Scientist: The target is MMS19 nucleotide excision repair protein, or possibly just part of it.

Target sequence: MRGIWQQPVNRCSAMAETALWGLLEEFLVGEQDSKSAEVAAGVKDGVFTVLQVVESLGSCLANPEPRMRGKGVQLLSQVLLECYSQITEKEVEVLVVFYENRLKDHHLITPYVLQGLMALSMCNVLPQGLAVSVLKSIFQEVHVQVRNHSLSF

Starting minibinder, 93 residues: MSSSSSSSSEEEEFALATLRIALRAAYPFFKKAEPEELKEILEEAEELAKDMPDEIRRIFLRYIISMAEQLLESLSREEESSDDESSSSEESQ

In silico complex, binder last:
Amino acid sequence: MRGIWQQPVNRCSAMAETALWGLLEEFLVGEQDSKSAEVAAGVKDGVFTVLQVVESLGSCLANPEPRMRGKGVQLLSQVLLECYSQITEKEVEVLVVFYENRLKDHHLITPYVLQGLMALSMCNVLPQGLAVSVLKSIFQEVHVQVRNHSLSF
Amino acid sequence: MSSSSSSSSEEEEFALATLRIALRAAYPFFKKAEPEELKEILEEAEELAKDMPDEIRRIFLRYIISMAEQLLESLSREEESSDDESSSSEESQ
């Protein structure tokens, strides 16, 4: 009981792996709306952290198909829209770096990345200097997409 | 002249849609930026826009400049209004 049934163990190891894998599989195959709400409920209830959700998305985010990577980012962004009030300042820092890196990914996932950044902007705690960093990252991506669109012809 | 003059390339429409989504996501970060950060964005926005198509560039610059200047003016007006209220209370008669 003590080693297996500690709340951190239940929330971090066993529950995260089982619950997240099942939800991810269903999300990737079927309806997305109900699965993002179930993941968000898990974060709100302390079953797992939002950073554990990011970690569990690792294989999806490494998929060579941009559509699959986009589904992973979409799920995370939908979860953040529901639980931004519970995201800590440290988590915001990590998530912003995550999303800034995804802005350099495929243009098909960009709308989902921007949705996630918008959710993070609703957090009550935003680290110093982060607003300008995010603004520059967004504008750089827009500049690249506009430039690439013109050059591709 | 009517319909043919309004049709731009499909590439421009994609870039415009991407720009509008990006500006919508950027708005809350503008509201949380410090005055020095807003000034920095104003300076960098023109550089970032230099290679954009004219229509996209105009929309981008209009939004960024208007938003940053509006926020900067609002902060200055609050500080100036506070000073004005203490010194201009005789003027409001």

Where is the site?

Colleague: It is a mostly helical surface, with hydrophobic target residues such as L114, L117, L135 and F139 and polar ones such as K136 and H143. All structures and outcomes here are computed, not measured.

Scientist: Take A22W+F29V. In the binder's first helix, A22 touches target V142, while F29 lies against L117, S121, A131, V134 and L135.

Colleague: The pair is predicted to be neutral. However, the binder sits differently, with W22 on F139 and V29 lacking a stable partner, so this says little about F29 in the original arrangement.

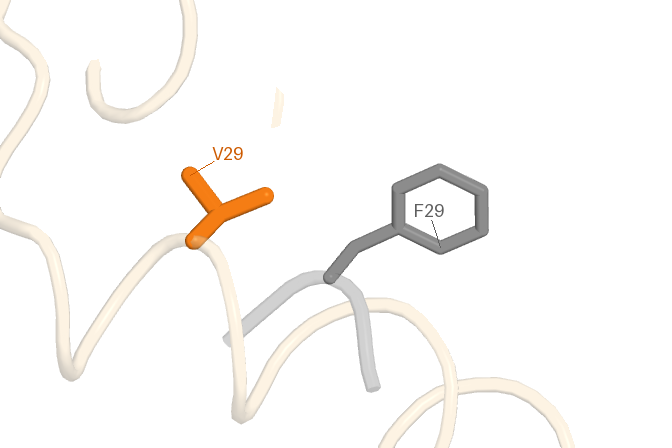
F29V, with the old binder overlaid on the new pose and no target residue near enough to draw; close-ups show old side chains gray, new ones orange and target residues blue. Each close-up shows one of several predicted models, with close polar atoms joined by dashes; the description keeps to bonds found in a majority of the models.

Scientist: What about E40Q+E44R? Both glutamates, in the second helix, form salt bridges with target K136.

Colleague: That candidate ranks about level with the parent sequence. Q40 hydrogen-bonds to K136 and R44 to target Q140, which may offset the lost charge pairs.

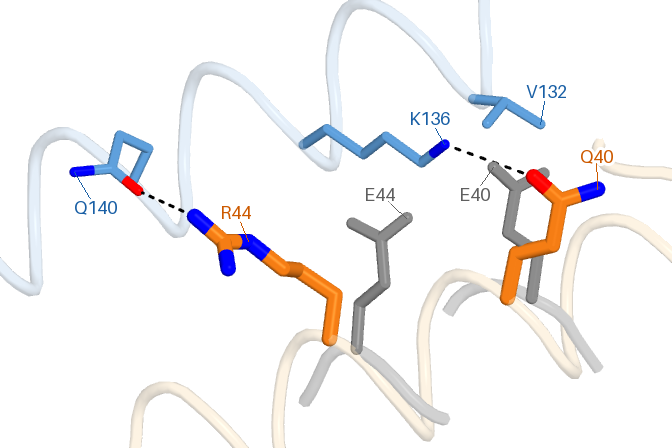
E40Q+E44R with target V132, K136 and Q140.

Scientist: And K32R? This first-helix lysine hydrogen-bonds to the target backbone at S121 and C123 and touches L126.

Colleague: It is predicted to bind better and becomes the parent sequence. R32 keeps the same partners, so the contacts alone don't explain the gain. Arginine's extra hydrogen-bond donors may suit those backbone oxygens.

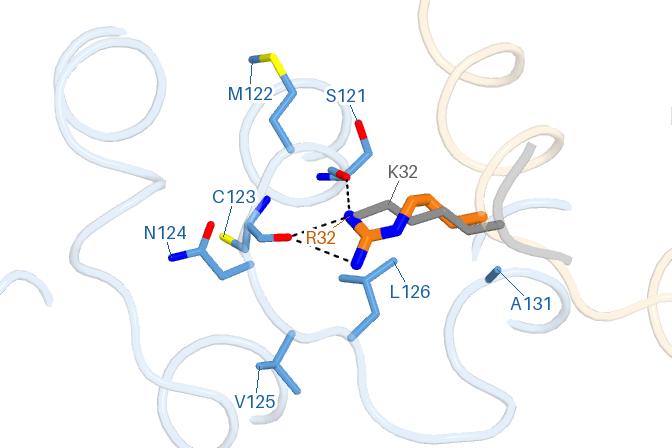
K32R with target S121 through L126, and A131.

Scientist: In the same helix, I21 rests on target L114. What does I21Q do?

Colleague: It ranks higher and is carried forward. Q21 keeps L114 and adds P111, perhaps because a longer side chain with a polar tip suits this edge of the hydrophobic patch.

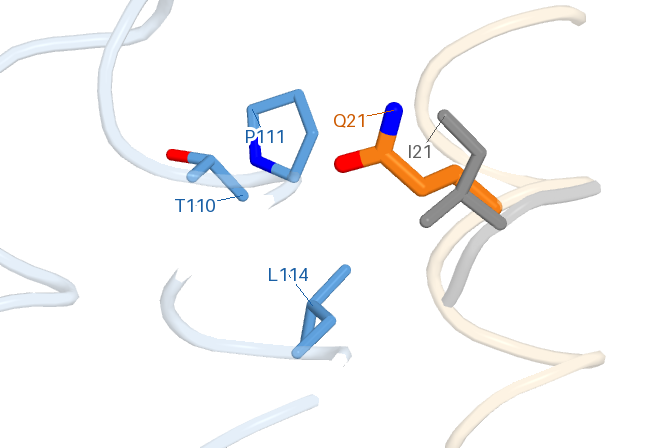
I21Q with target T110, P111 and L114.

Scientist: How about E11R, early in that helix, where the glutamate touches target S150?

Colleague: The prediction is neutral, so the parent sequence stays. R11 meets H149 and F153 instead, and charge seems to matter little here.

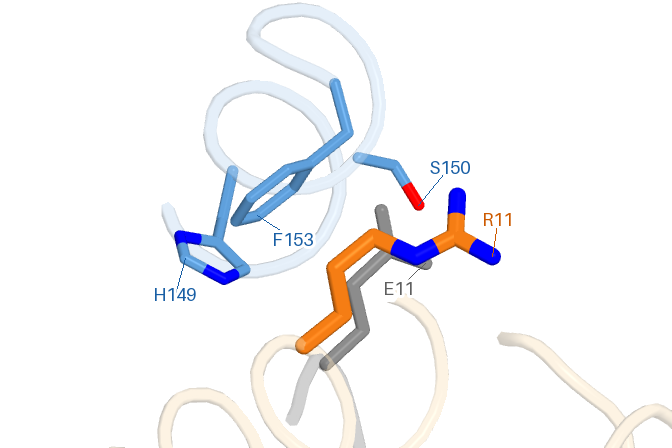
E11R with target H149, S150 and F153.

Scientist: A turn along, F14 contacts target H107, Q145 and H149. What happens with F14N?

Colleague: The ranking hardly moves. N14 makes no lasting contact, suggesting that the ring contributes little.

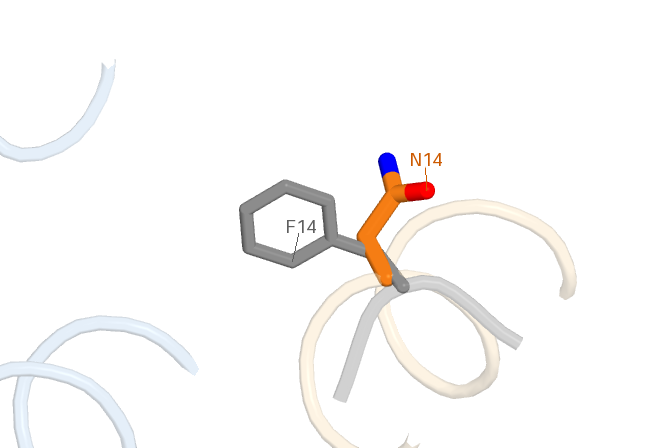
F14N, with the old binder overlaid on the new pose and no target residue near enough to draw.

Scientist: And Q21R, where the glutamine lies against target P111 and L114?

Colleague: It is expected to bind about as well, and Q21 stays. Arginine touches the same residues, consistent with a long, polar-tipped side chain fitting there.

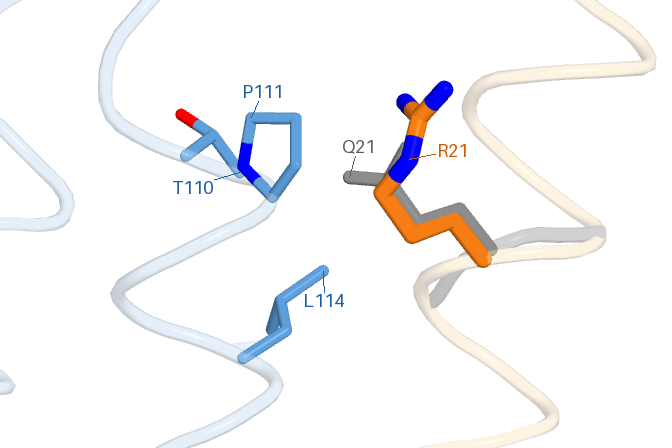
Q21R with target T110, P111 and L114.

Scientist: Consider F29V+F30V. F29 occupies the target patch around L117 and V134, and F30 touches L135 and F139.

Colleague: This is expected to be a far weaker binder, and it cannot be placed reliably on the target. Losing both rings probably strips out much of the hydrophobic packing, though their shares can't be separated.

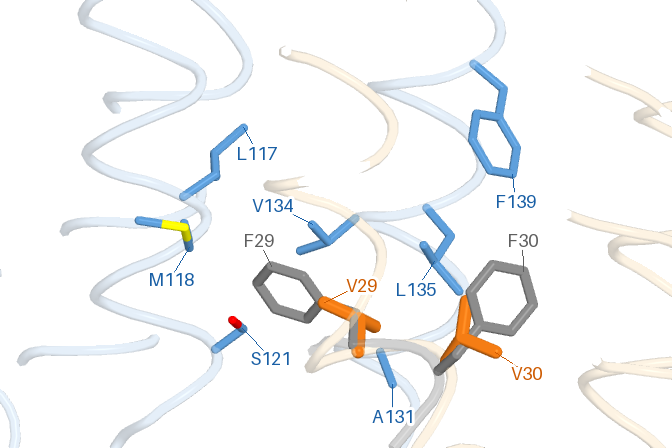
F29V+F30V with target L117, M118, S121, A131, V134, L135 and F139.

Scientist: What about E40K? The glutamate touches target V132 and pairs with K136.

Colleague: It is predicted to be deleterious. K40 has no persistent partner. Since glutamine was tolerated alongside R44, repulsion from K136 is a likelier cause than the missing salt bridge.

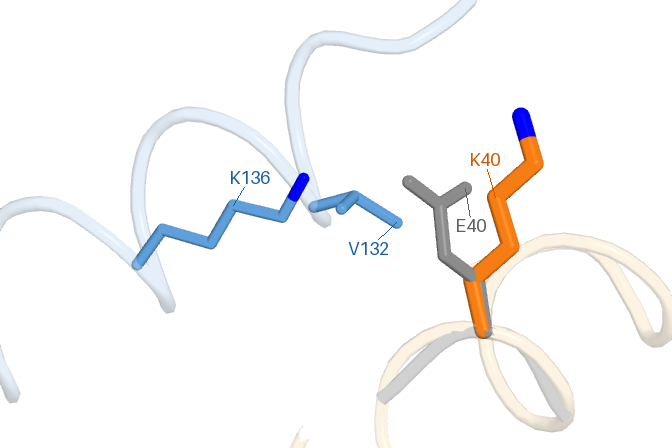
E40K with target V132 and K136.

Scientist: Take Q21F+F29K, altering the residues against target P111 and L114 and against the L117 and L135 patch.

Colleague: That candidate ranks far lower. The binder shifts, and neither new residue holds a contact. Burying lysine in a hydrophobic patch would be costly, but F21 may share responsibility.

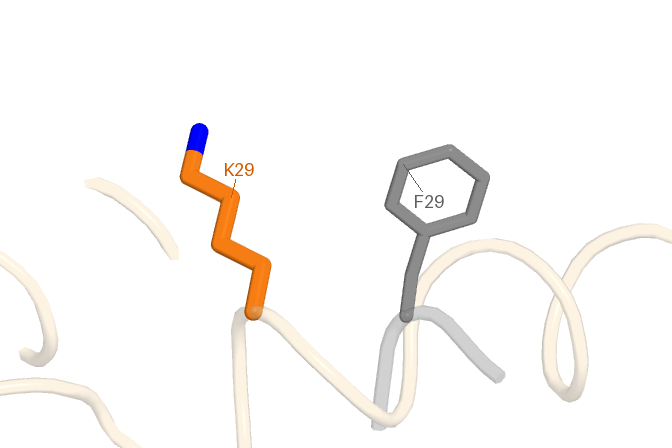
F29K, with the old binder overlaid on the new pose and no target residue near enough to draw.

Scientist: And E40D, shortening the acid that meets target V132 and K136?

Colleague: Predicted binding is essentially unchanged. D40 no longer engages the target consistently, further evidence that this salt bridge is dispensable.

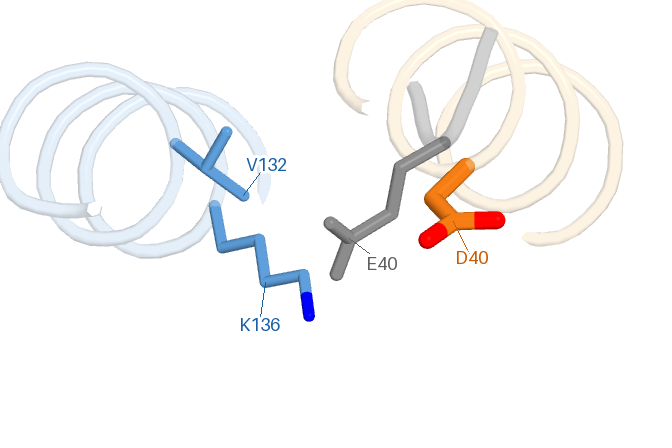
E40D with target V132 and K136.

Scientist: How does F30I fare? That ring lies against target L135 and F139.

Colleague: It is predicted to bind worse. I30 keeps L135 but loses F139, so the smaller, branched side chain probably fills this space less well.

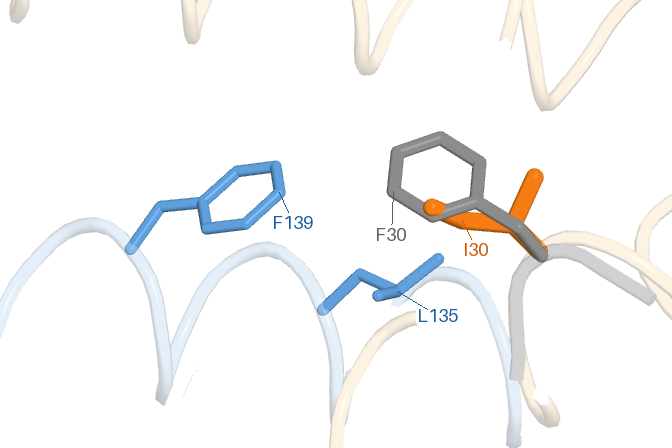
F30I with target L135 and F139.

Scientist: What of S4D, in the binder's N-terminal loop, where serine has no regular target partner?

Colleague: It is predicted to be neutral. D4 has none either, and presumably lies outside the interface.

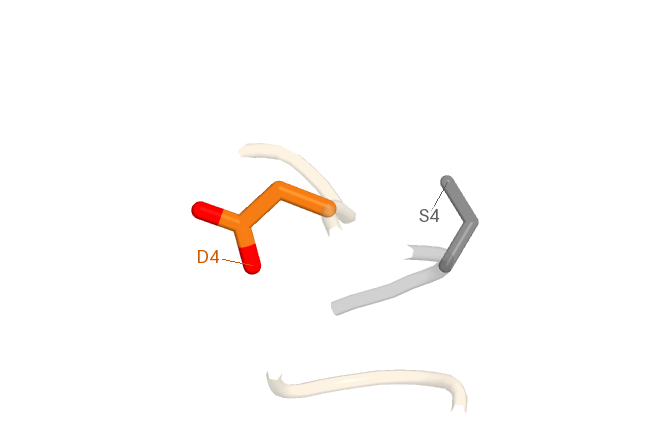
S4D, with the old binder overlaid on the new pose and no target residue near enough to draw.

Scientist: Consider A25V+D51E. A25, in the first helix, touches target L114 and M118. D51, in the second, touches H143 and hydrogen-bonds to it through backbone.

Colleague: Together they are predicted to be beneficial, and both enter the parent sequence. V25 adds L117, E51 has no settled contact, and Q21 gains a hydrogen bond to the backbone of target P111. Fuller hydrophobic packing by valine is plausible, but neither mutation is tested alone.

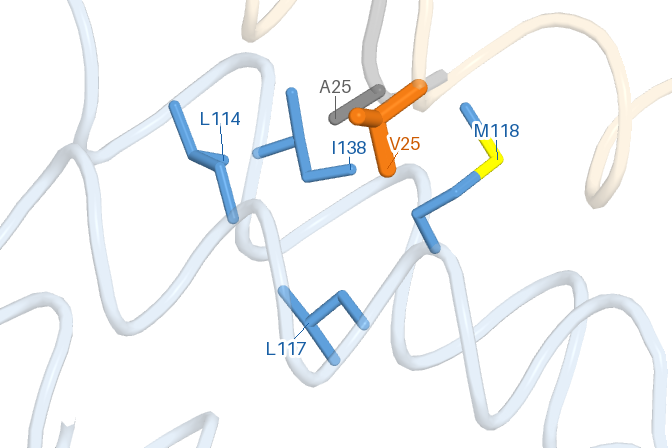
A25V with target L114, L117, M118 and I138.

Scientist: And F14R+T18L in the first helix? F14 now touches target P111 and H149, and T18 touches T110.

Colleague: This is expected to be a stronger binder, so both are kept. L18 lies against target Q145, R14 has no fixed partner, and E51 gains a salt bridge with target R147. Leucine's larger surface or that bridge could help, but the credit can't be divided.

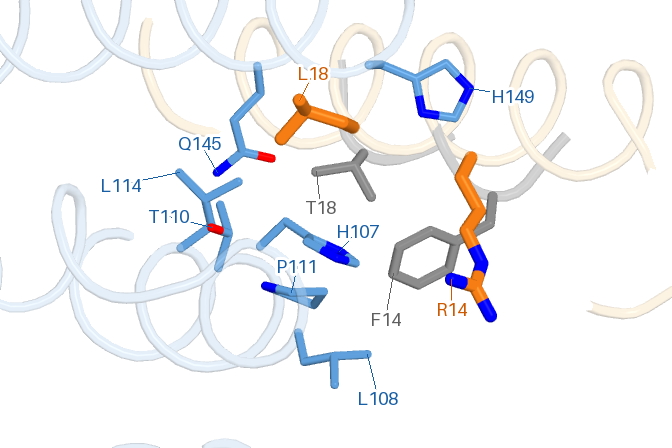
T18L+F14R with target H107, L108, T110, P111, L114, Q145 and H149.

Scientist: What about E11R+L48V? E11 now contacts target H149 and F153, while L48, in the second helix, touches F139, Q140 and H143.

Colleague: The pair ranks lower and is dropped. R11 hydrogen-bonds to target S152, and V48 keeps leucine's partners, but binder A26 loses I138 and F139. E11R was neutral in an earlier parent sequence, which points tentatively to looser packing by valine.

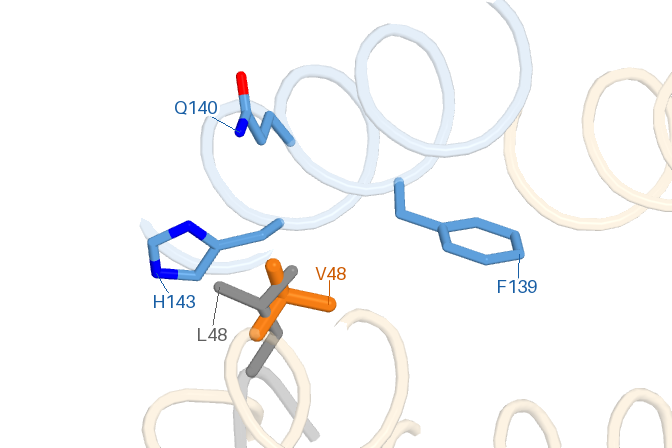
L48V with target F139, Q140 and H143.

Scientist: Which design comes out best?

Colleague: The one carrying F14R+T18L+I21Q+A25V+K32R+D51E. It ranks far higher than the start, with a confidently predicted interface.

Final sequence: MSSSSSSSSEEEERALALLRQALRVAYPFFKRAEPEELKEILEEAEELAKEMPDEIRRIFLRYIISMAEQLLESLSREEESSDDESSSSEESQ

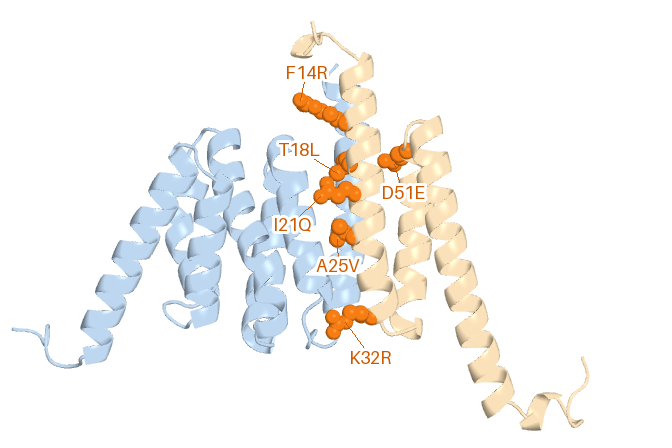
The final complex, with the target pale blue, the binder pale orange and side chains that differ from the start as orange spheres.

Scientist: So what does this target want from a binder?

Colleague: The predictions favor a hydrophobic center, with binder V25 against target L114, L117 and M118, F29 against L117, V134 and L135, and F30 against L135. Binder I41, L48, F60 and I64 gather around target F139. At the edges, they favor arginine at binder 32 for the backbone around target C123, and a long, polar-tipped residue at 21 beside target P111. Binder R14, L18, V25 and E51 are supported only as parts of paired mutations, while positions 4, 11 and 14 look tolerant.

They disfavor shrinking binder F30 or putting lysine at 40, beside target K136. Less certainly, since the evidence comes from pairs, they also disfavor replacing F29 or shortening L48.